The target is a ubiquitin-like domain-containing protein from a Gemmatimonadaceae bacterium.

Target sequence: MTSIPFVQSLRTTRDVIRVGDANGAALYVRVEVPDVWDVVRVAASPDASVQSVKSAALAELVPGAEERAWVIKLRGFEVLDESRSLTQAGAVNGTIFLLTHRRRRAVK

Starting minibinder sequence: QHHYSMEDALDYFAIVEERIVQKGDPELERKAEVIRDLIVFAYNFGLESQAIIQALIDEVRNLEALL

In silico complex, binder last:
Amino acid sequence: MTSIPFVQSLRTTRDVIRVGDANGAALYVRVEVPDVWDVVRVAASPDASVQSVKSAALAELVPGAEERAWVIKLRGFEVLDESRSLTQAGAVNGTIFLLTHRRRRAVK
Amino acid sequence: QHHYSMEDALDYFAIVEERIVQKGDPELERKAEVIRDLIVFAYNFGLESQAIIQALIDEVRNLEALL
Repeated sequence: MTSIPFVQSLRTTRDVIRVGDANGAALYVRVEVPDVWDVVRVAASPDASVQSVKSAALAELVPGAEERAWVIKLRGFEVLDESRSLTQAGAVNGTIFLLTHRRRRAVK
Repeated sequence: QHHYSMEDALDYFAIVEERIVQKGDPELERKAEVIRDLIVFAYNFGLESQAIIQALIDEVRNLEALL
């Protein structure tokens, strides 16, 4: 069974990005960024802030991004206080964050 | 019938996709990849008519039903 080429082009091949000091248990999460058709996988300390995960994803996928222009969501809700830890925000191992531009404009 | 936005479709898909990843079923992951491509395409090209959004939501519901 083989992947179709378009699906393959949307899949990241990069190594897991590490955030925080994960000497103990790490949470493995994904940050999906539809605006650039890509995703990053993140291994983070449960104590790491949502902001640090957001910053890592943007640094990788959207270099030079104005971070205030991007919304990170968990299970349909914007994480309003990005200083909260992943655990405080409700993330668990396998969590998928959605990261989108606030003022997205489609190419027409 | 609900009145949804494209953001609602993305949000709902991410919730279902999280459950699929946690289940670890390769067949479901392949189905999810196809649906993700459709939603992301519609999102990026501004294909946001109610008929399109409803069709995408229905595909996510069909995917969720397999869990």

However plausible they seem, all structures and binding effects described here were computed rather than measured.

The first trial, E17W/G46W, ranked far worse than the starting design. In helix 1, E17 had rested against target I96, close to the like charge of target E32. Tryptophan reached target R30 and I96, but the binder shifted, and its V40 and F41 lost their hold on target P34 and W37, respectively. W46, in a loop, found no lasting partner. The bulky ring at 17 may have displaced the binder.

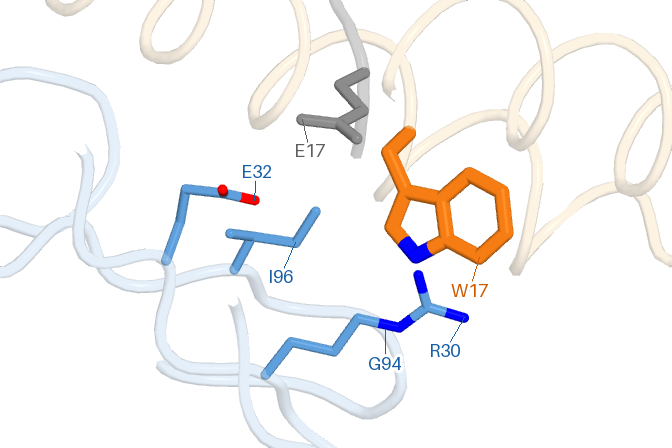
E17W, with the old side chain in gray, the new one in orange and target R30, E32, G94 and I96 in blue. Throughout, dashed lines are the polar contacts of just the one model drawn; the text goes by what most predictions agree on, which may be fewer bonds.

R30W/G46E was predicted to be neutral. Neither binder position had engaged the target steadily before. W30, in helix 2, now met target I4, and E46 formed a salt bridge with target R103, yet the starting design remained the parent.

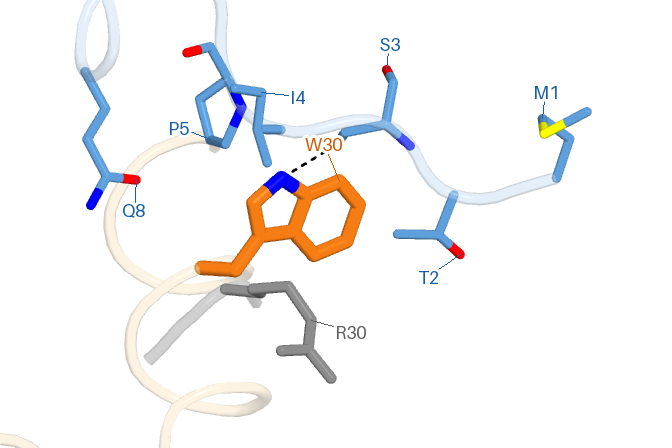
R30W near target residues M1 to P5 and Q8.

E17M/D37G was predicted to bind more tightly and became the parent. Methionine kept the contact with target I96 while removing the negative charge near target E32. In helix 2, glycine gave up the contacts of D37 with target F6, V7 and L10. The binder resettled, with its L10 against target L98, A14 against target I96, and E18 leaving I96 and hydrogen-bonding to target T95. Relief of charge repulsion is a plausible explanation, though either change could have contributed.

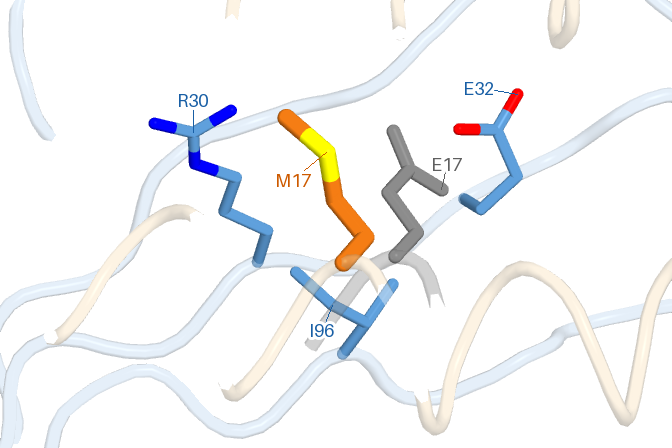
E17M beside target R30, E32 and I96.

With E18D/N44L, the ranking fell steeply, and the complex could not be modelled reliably. In helix 1, E18 had made a salt bridge with target R75 and a hydrogen bond with T95. In helix 2, N44 had hydrogen-bonded to the backbone of target P34 and leaned on W37. Aspartate has a shorter reach and a leucine side chain cannot hydrogen-bond, so both sites may have suffered.

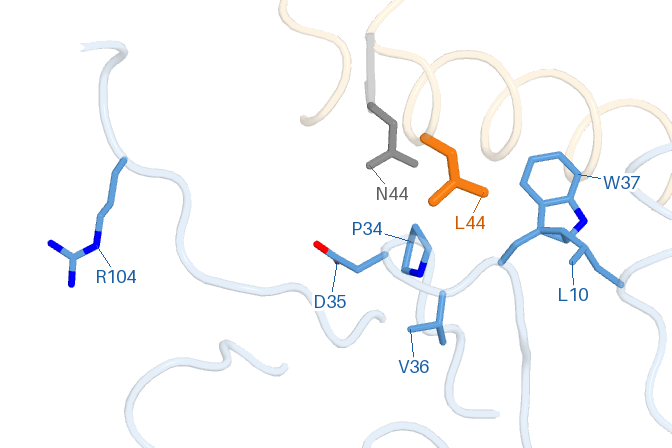
N44L near target P34, D35, V36 and W37.

E7K/I15T, both in helix 1, was predicted to weaken binding greatly. E7 had formed a salt bridge with target K73, whereas lysine only grazed target T100, H101 and R103. The smaller, polar T15 kept little of isoleucine's contact with target R75. A positive charge probably suited this basic surface poorly.

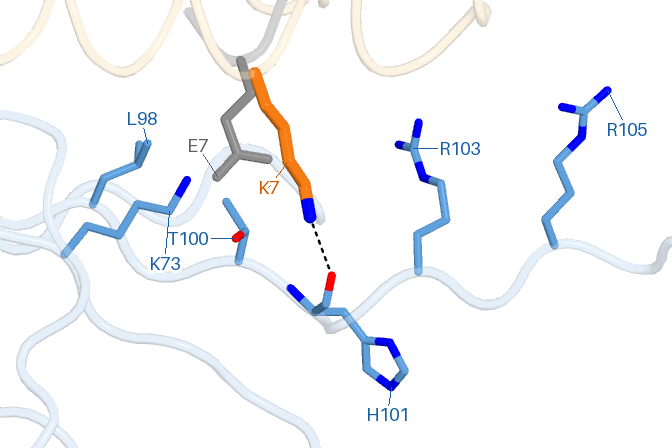
E7K near target K73, T100, H101 and R103.

D11G/E29R ranked much worse and gave no dependable model of the complex. D11, in helix 1, had paired with target K73 and lain against G76, while E29, in helix 2, had paired with target R30. Removing one acid and reversing the charge of the other left neither salt bridge possible.

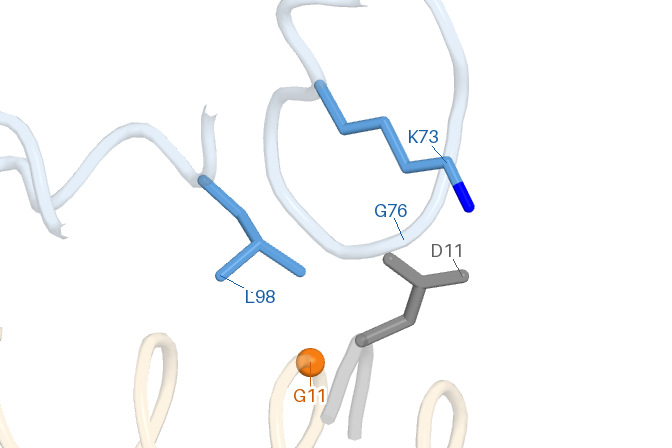
D11G beside target K73, G76 and L98.

E7D/E33D was predicted to boost binding and was carried forward as the parent. The shorter D7 only brushed target K73, where E7 had made a salt bridge, and D33, in helix 2, lost a marginal contact with target R30. Binder A14 took over from L10 against target L98. These contacts did not readily explain the gain.

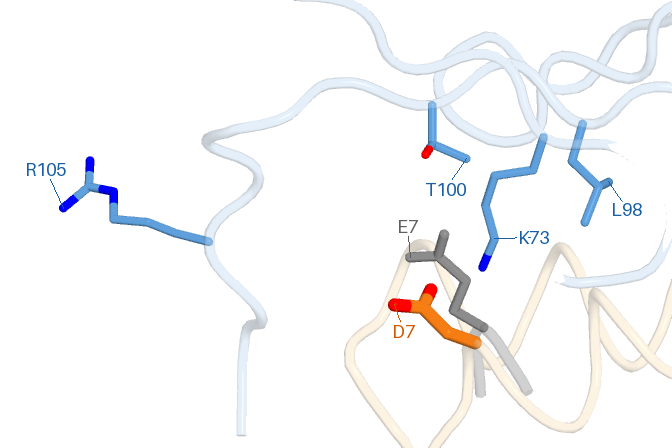
E7D near target K73, L98, T100 and R105.

F45V/E48Y left the ranking essentially unchanged and was not kept. Valine lost the contact that F45, at the end of helix 2, had made with target W37. Loop position 48 stayed clear of the target with either residue. The aromatic ring at 45 therefore appeared dispensable.

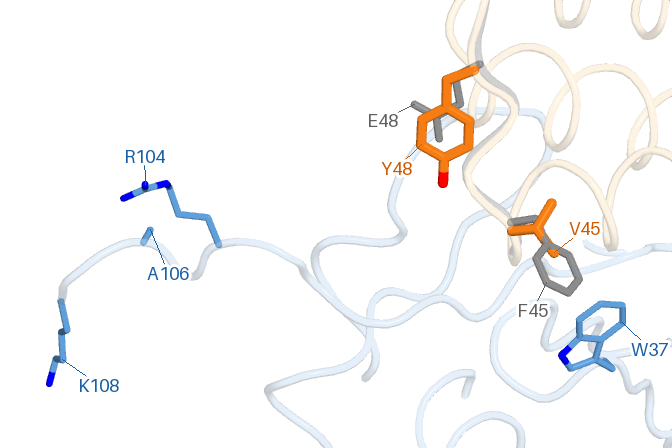
F45V and E48Y near target W37, R104, A106 and K108.

D11A/Q22K was predicted to be strongly deleterious. Alanine lost the salt bridge to target K73 and made only faint contact with G76 and L98. Further along helix 1, lysine lost the hydrogen bond from Q22 to the backbone of target N93. Binder D7 picked up K73, and E18 moved from target T95 to the backbone of I96, but these substitutes apparently did not compensate.

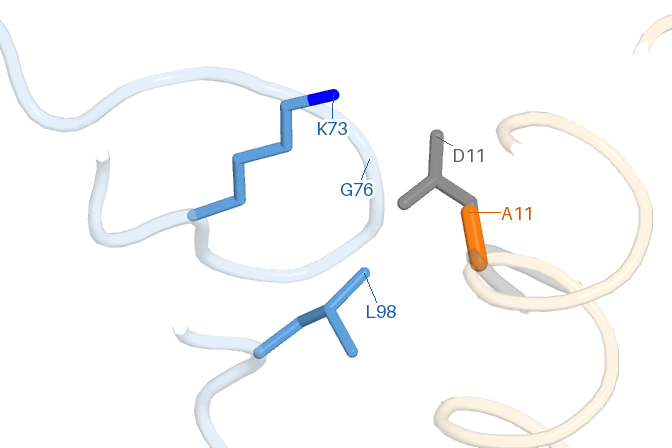
D11A beside target K73, G76 and L98.

R36N/N44M, both in helix 2, was predicted to bind far more weakly. The salt bridge from R36 to target E32 became a hydrogen bond from asparagine. M44 lay against target V36 and W37 but lacked the hydrogen bond to P34. The binder shifted, and its Y43 lost a hydrogen bond to target D35. New contacts, including binder D33 with target R30, seemingly could not offset those losses.

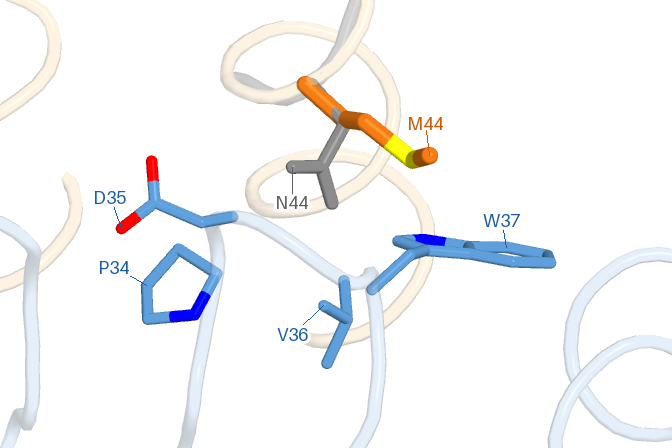
N44M near target P34, D35, V36 and W37, with the old binder laid onto the new pose.

For D11E/E48L, the ranking dropped sharply, and the binder's placement became uncertain. E48 had no stable target contact to lose, whereas D11 had engaged target K73 and G76. Glutamate preserves the charge but is longer, so the fit beside G76 may depend on size too, although an effect of L48 could not be excluded.

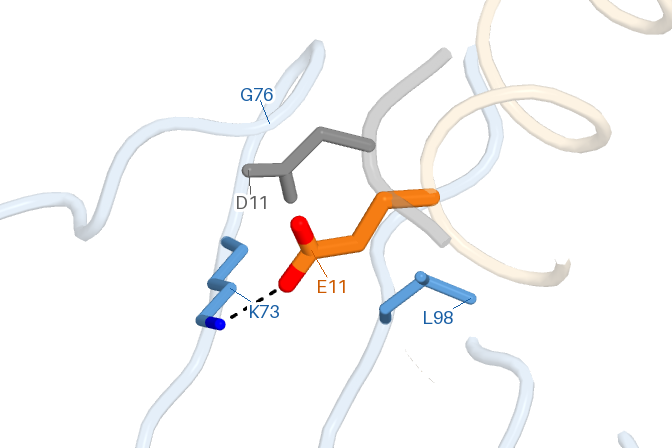
D11E beside target K73, G76 and L98.

M17A/E29Y was predicted to diminish binding markedly. Alanine scarcely reached target I96, which methionine had covered. Tyrosine exchanged the salt bridge with target R30 for contact with V7, and the binder moved. Together with the earlier tryptophan, this suggested that position 17 favors a hydrophobic side chain of intermediate size, though no trial isolated it.

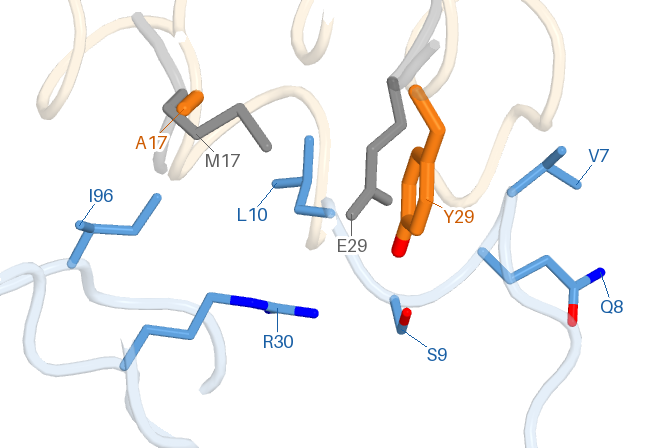
M17A and E29Y near target V7, R30 and I96.

V21I/F45K ranked well below the parent. In helix 1, V21 had sat against target G94, while the larger isoleucine met R30 and I96 instead. K45 lost the contact with target W37, and binder V40 slipped off target P34. Since F45V had been tolerated with the same loss at W37, crowding at 21 or the new charge at 45 seemed likelier causes.

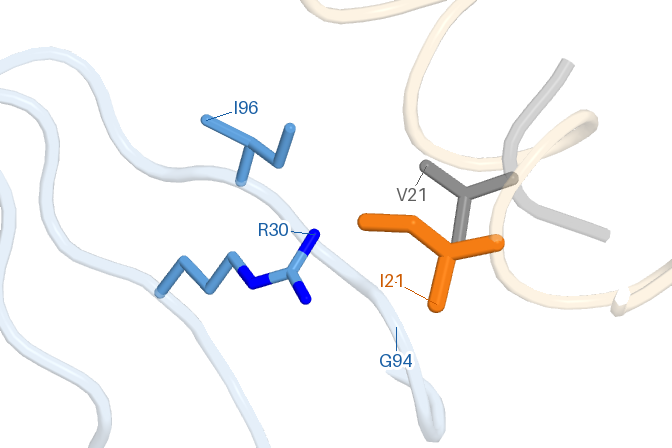
V21I beside target R30, G94 and I96.

V40I/E48Y was predicted to have little effect on binding, and the parent was retained. In helix 2, V40 had touched both target P34 and W37, and isoleucine kept only W37. Y48 reached target V107, which glutamate had not. The loss and gain may have balanced, or both may have mattered little.

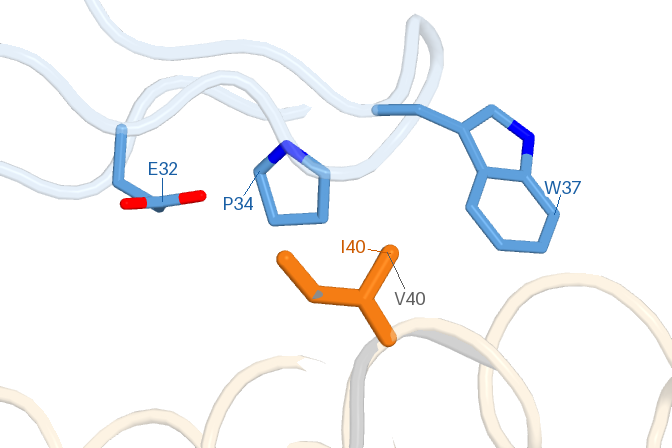
V40I beside target E32, P34 and W37.

A large loss of binding was predicted for N44Q/F45G. The longer glutamine stayed against target W37 but moved its hydrogen bond from the backbone of P34 to that of D35. G45 no longer touched W37, and binder E18 lost target G94. Glycine may also have loosened the end of helix 2.

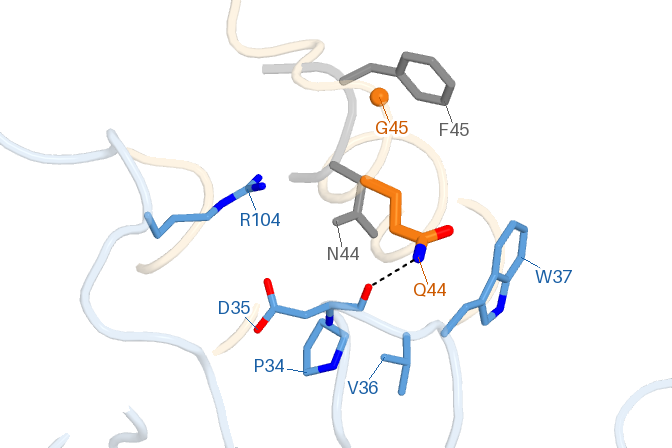
N44Q and F45G near target P34, D35, W37 and R104.

D11K/F41P ranked far worse, with no trustworthy arrangement of the two chains. Lysine put a positive charge where D11 had paired with target K73. Proline removed the aromatic ring that F41 had laid against target W37 and probably distorted helix 2. Either could have been enough.

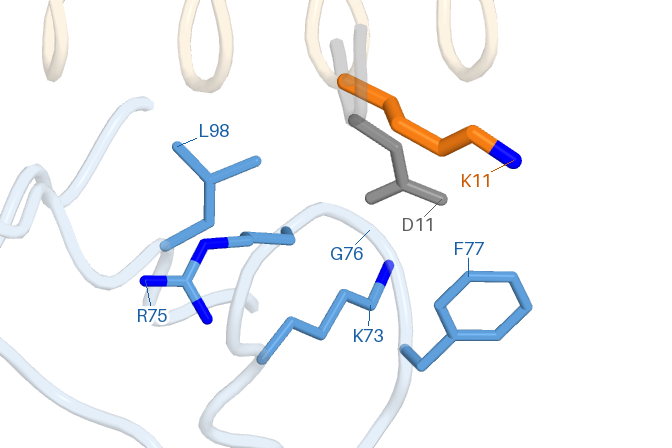
D11K near target K73, R75, G76 and L98.

A14Q/Y43T was predicted to weaken binding substantially. In helix 1, the small A14 had fitted against target I96 and L98, and the larger, polar glutamine kept only L98. In helix 2, threonine lost Y43's contacts with target P34 and D35, including the hydrogen bond, presumably because it was too short.

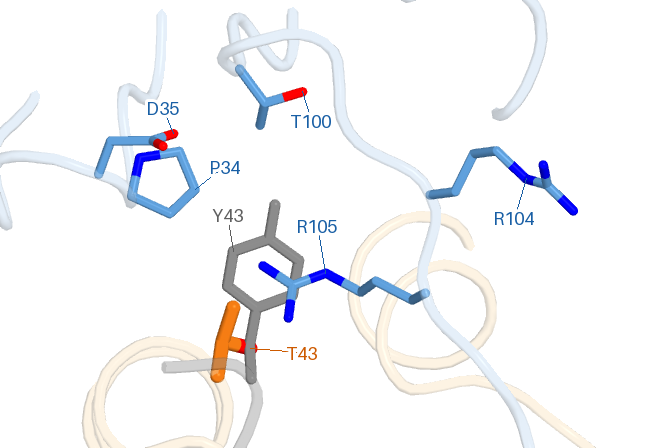
Y43T near target P34, D35 and R104.

D7E/I15G was predicted to bind much more weakly. Either acid at 7 only skimmed target K73, but glycine abolished the contact of I15 with target R75. Glutamate had been present at 7 in earlier parents, so suspicion fell mainly on G15, which offered no hydrophobic surface to the arginine's long stem and favors helices poorly.

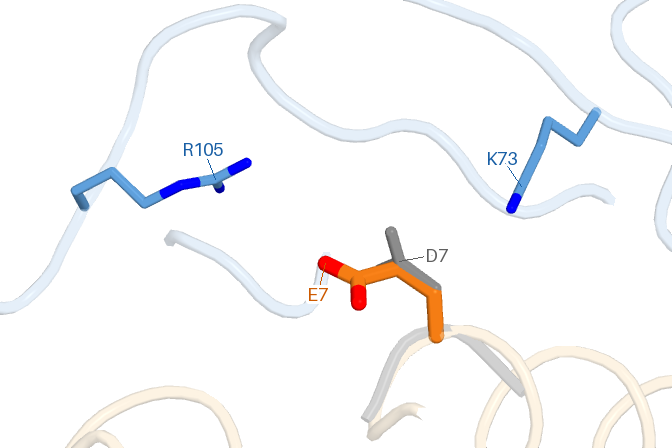
D7E near target K73 and R105.

N44V/G46W ranked about level with the parent and was not adopted. Valine lost the hydrogen bond to target P34 and only lightly touched P34 and W37, while binder Y43 lost its hydrogen bond to target D35. W46 lay against target R103 and R105, where glycine had merely grazed V107. That new surface may have offset the losses, or those hydrogen bonds may not have been essential.

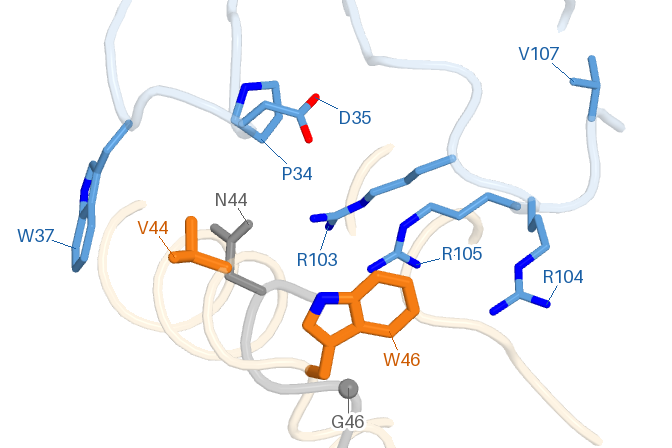
N44V and G46W near target P34, W37, R103 and R105.

The best design overall carried E17M/D37G and E7D/E33D. It ranked better than the starting design, and its interface was predicted with confidence.

Final sequence: QHHYSMDDALDYFAIVMERIVQKGDPELERKADVIRGLIVFAYNFGLESQAIIQALIDEVRNLEALL

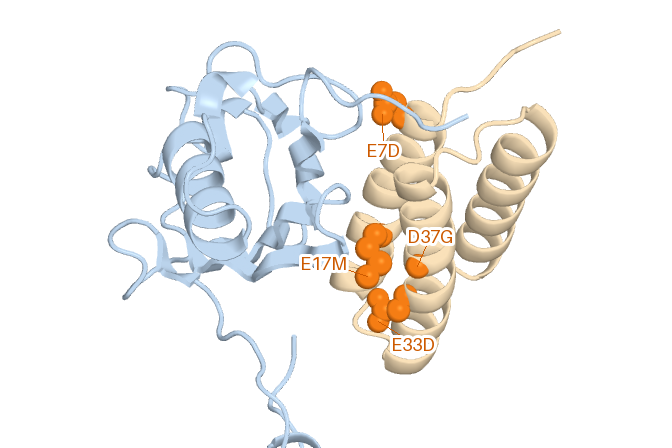
The final complex, with the target in pale blue, the binder in pale orange and the side chains that differ from the start as orange spheres.

Because changes always came in pairs, the preferences at single positions remain inferences. On helix 1, the predictions favor aspartate at 11 facing target K73 and G76, since every trial that replaced it ranked far worse, even with glutamate. They also favor an acid at 7, glutamate at 18 for target R75 and T95, and glutamine at 22 for the backbone of target N93. Between these polar contacts, they favor closely fitted hydrophobic residues: alanine at 14 and methionine at 17 over the target's I96/L98 strand, isoleucine at 15 against target R75, and valine at 21 against target G94.

On helix 2, the predictions favor E29 and R36 as charge partners for target R30 and E32, with valine or isoleucine at 40, F41 and Y43 around the target's P34, D35 and W37. Asparagine suited 44, although valine was tolerated there alongside W46. Valine was also tolerated at 45, and added contacts from 30, 46 and 48 brought no net gain. The predictions argue against positive charges near target K73 and R30, extra bulk at 14, 17 or 21, and glycine or proline in place of the helical side chains at 11, 15, 41 and 45.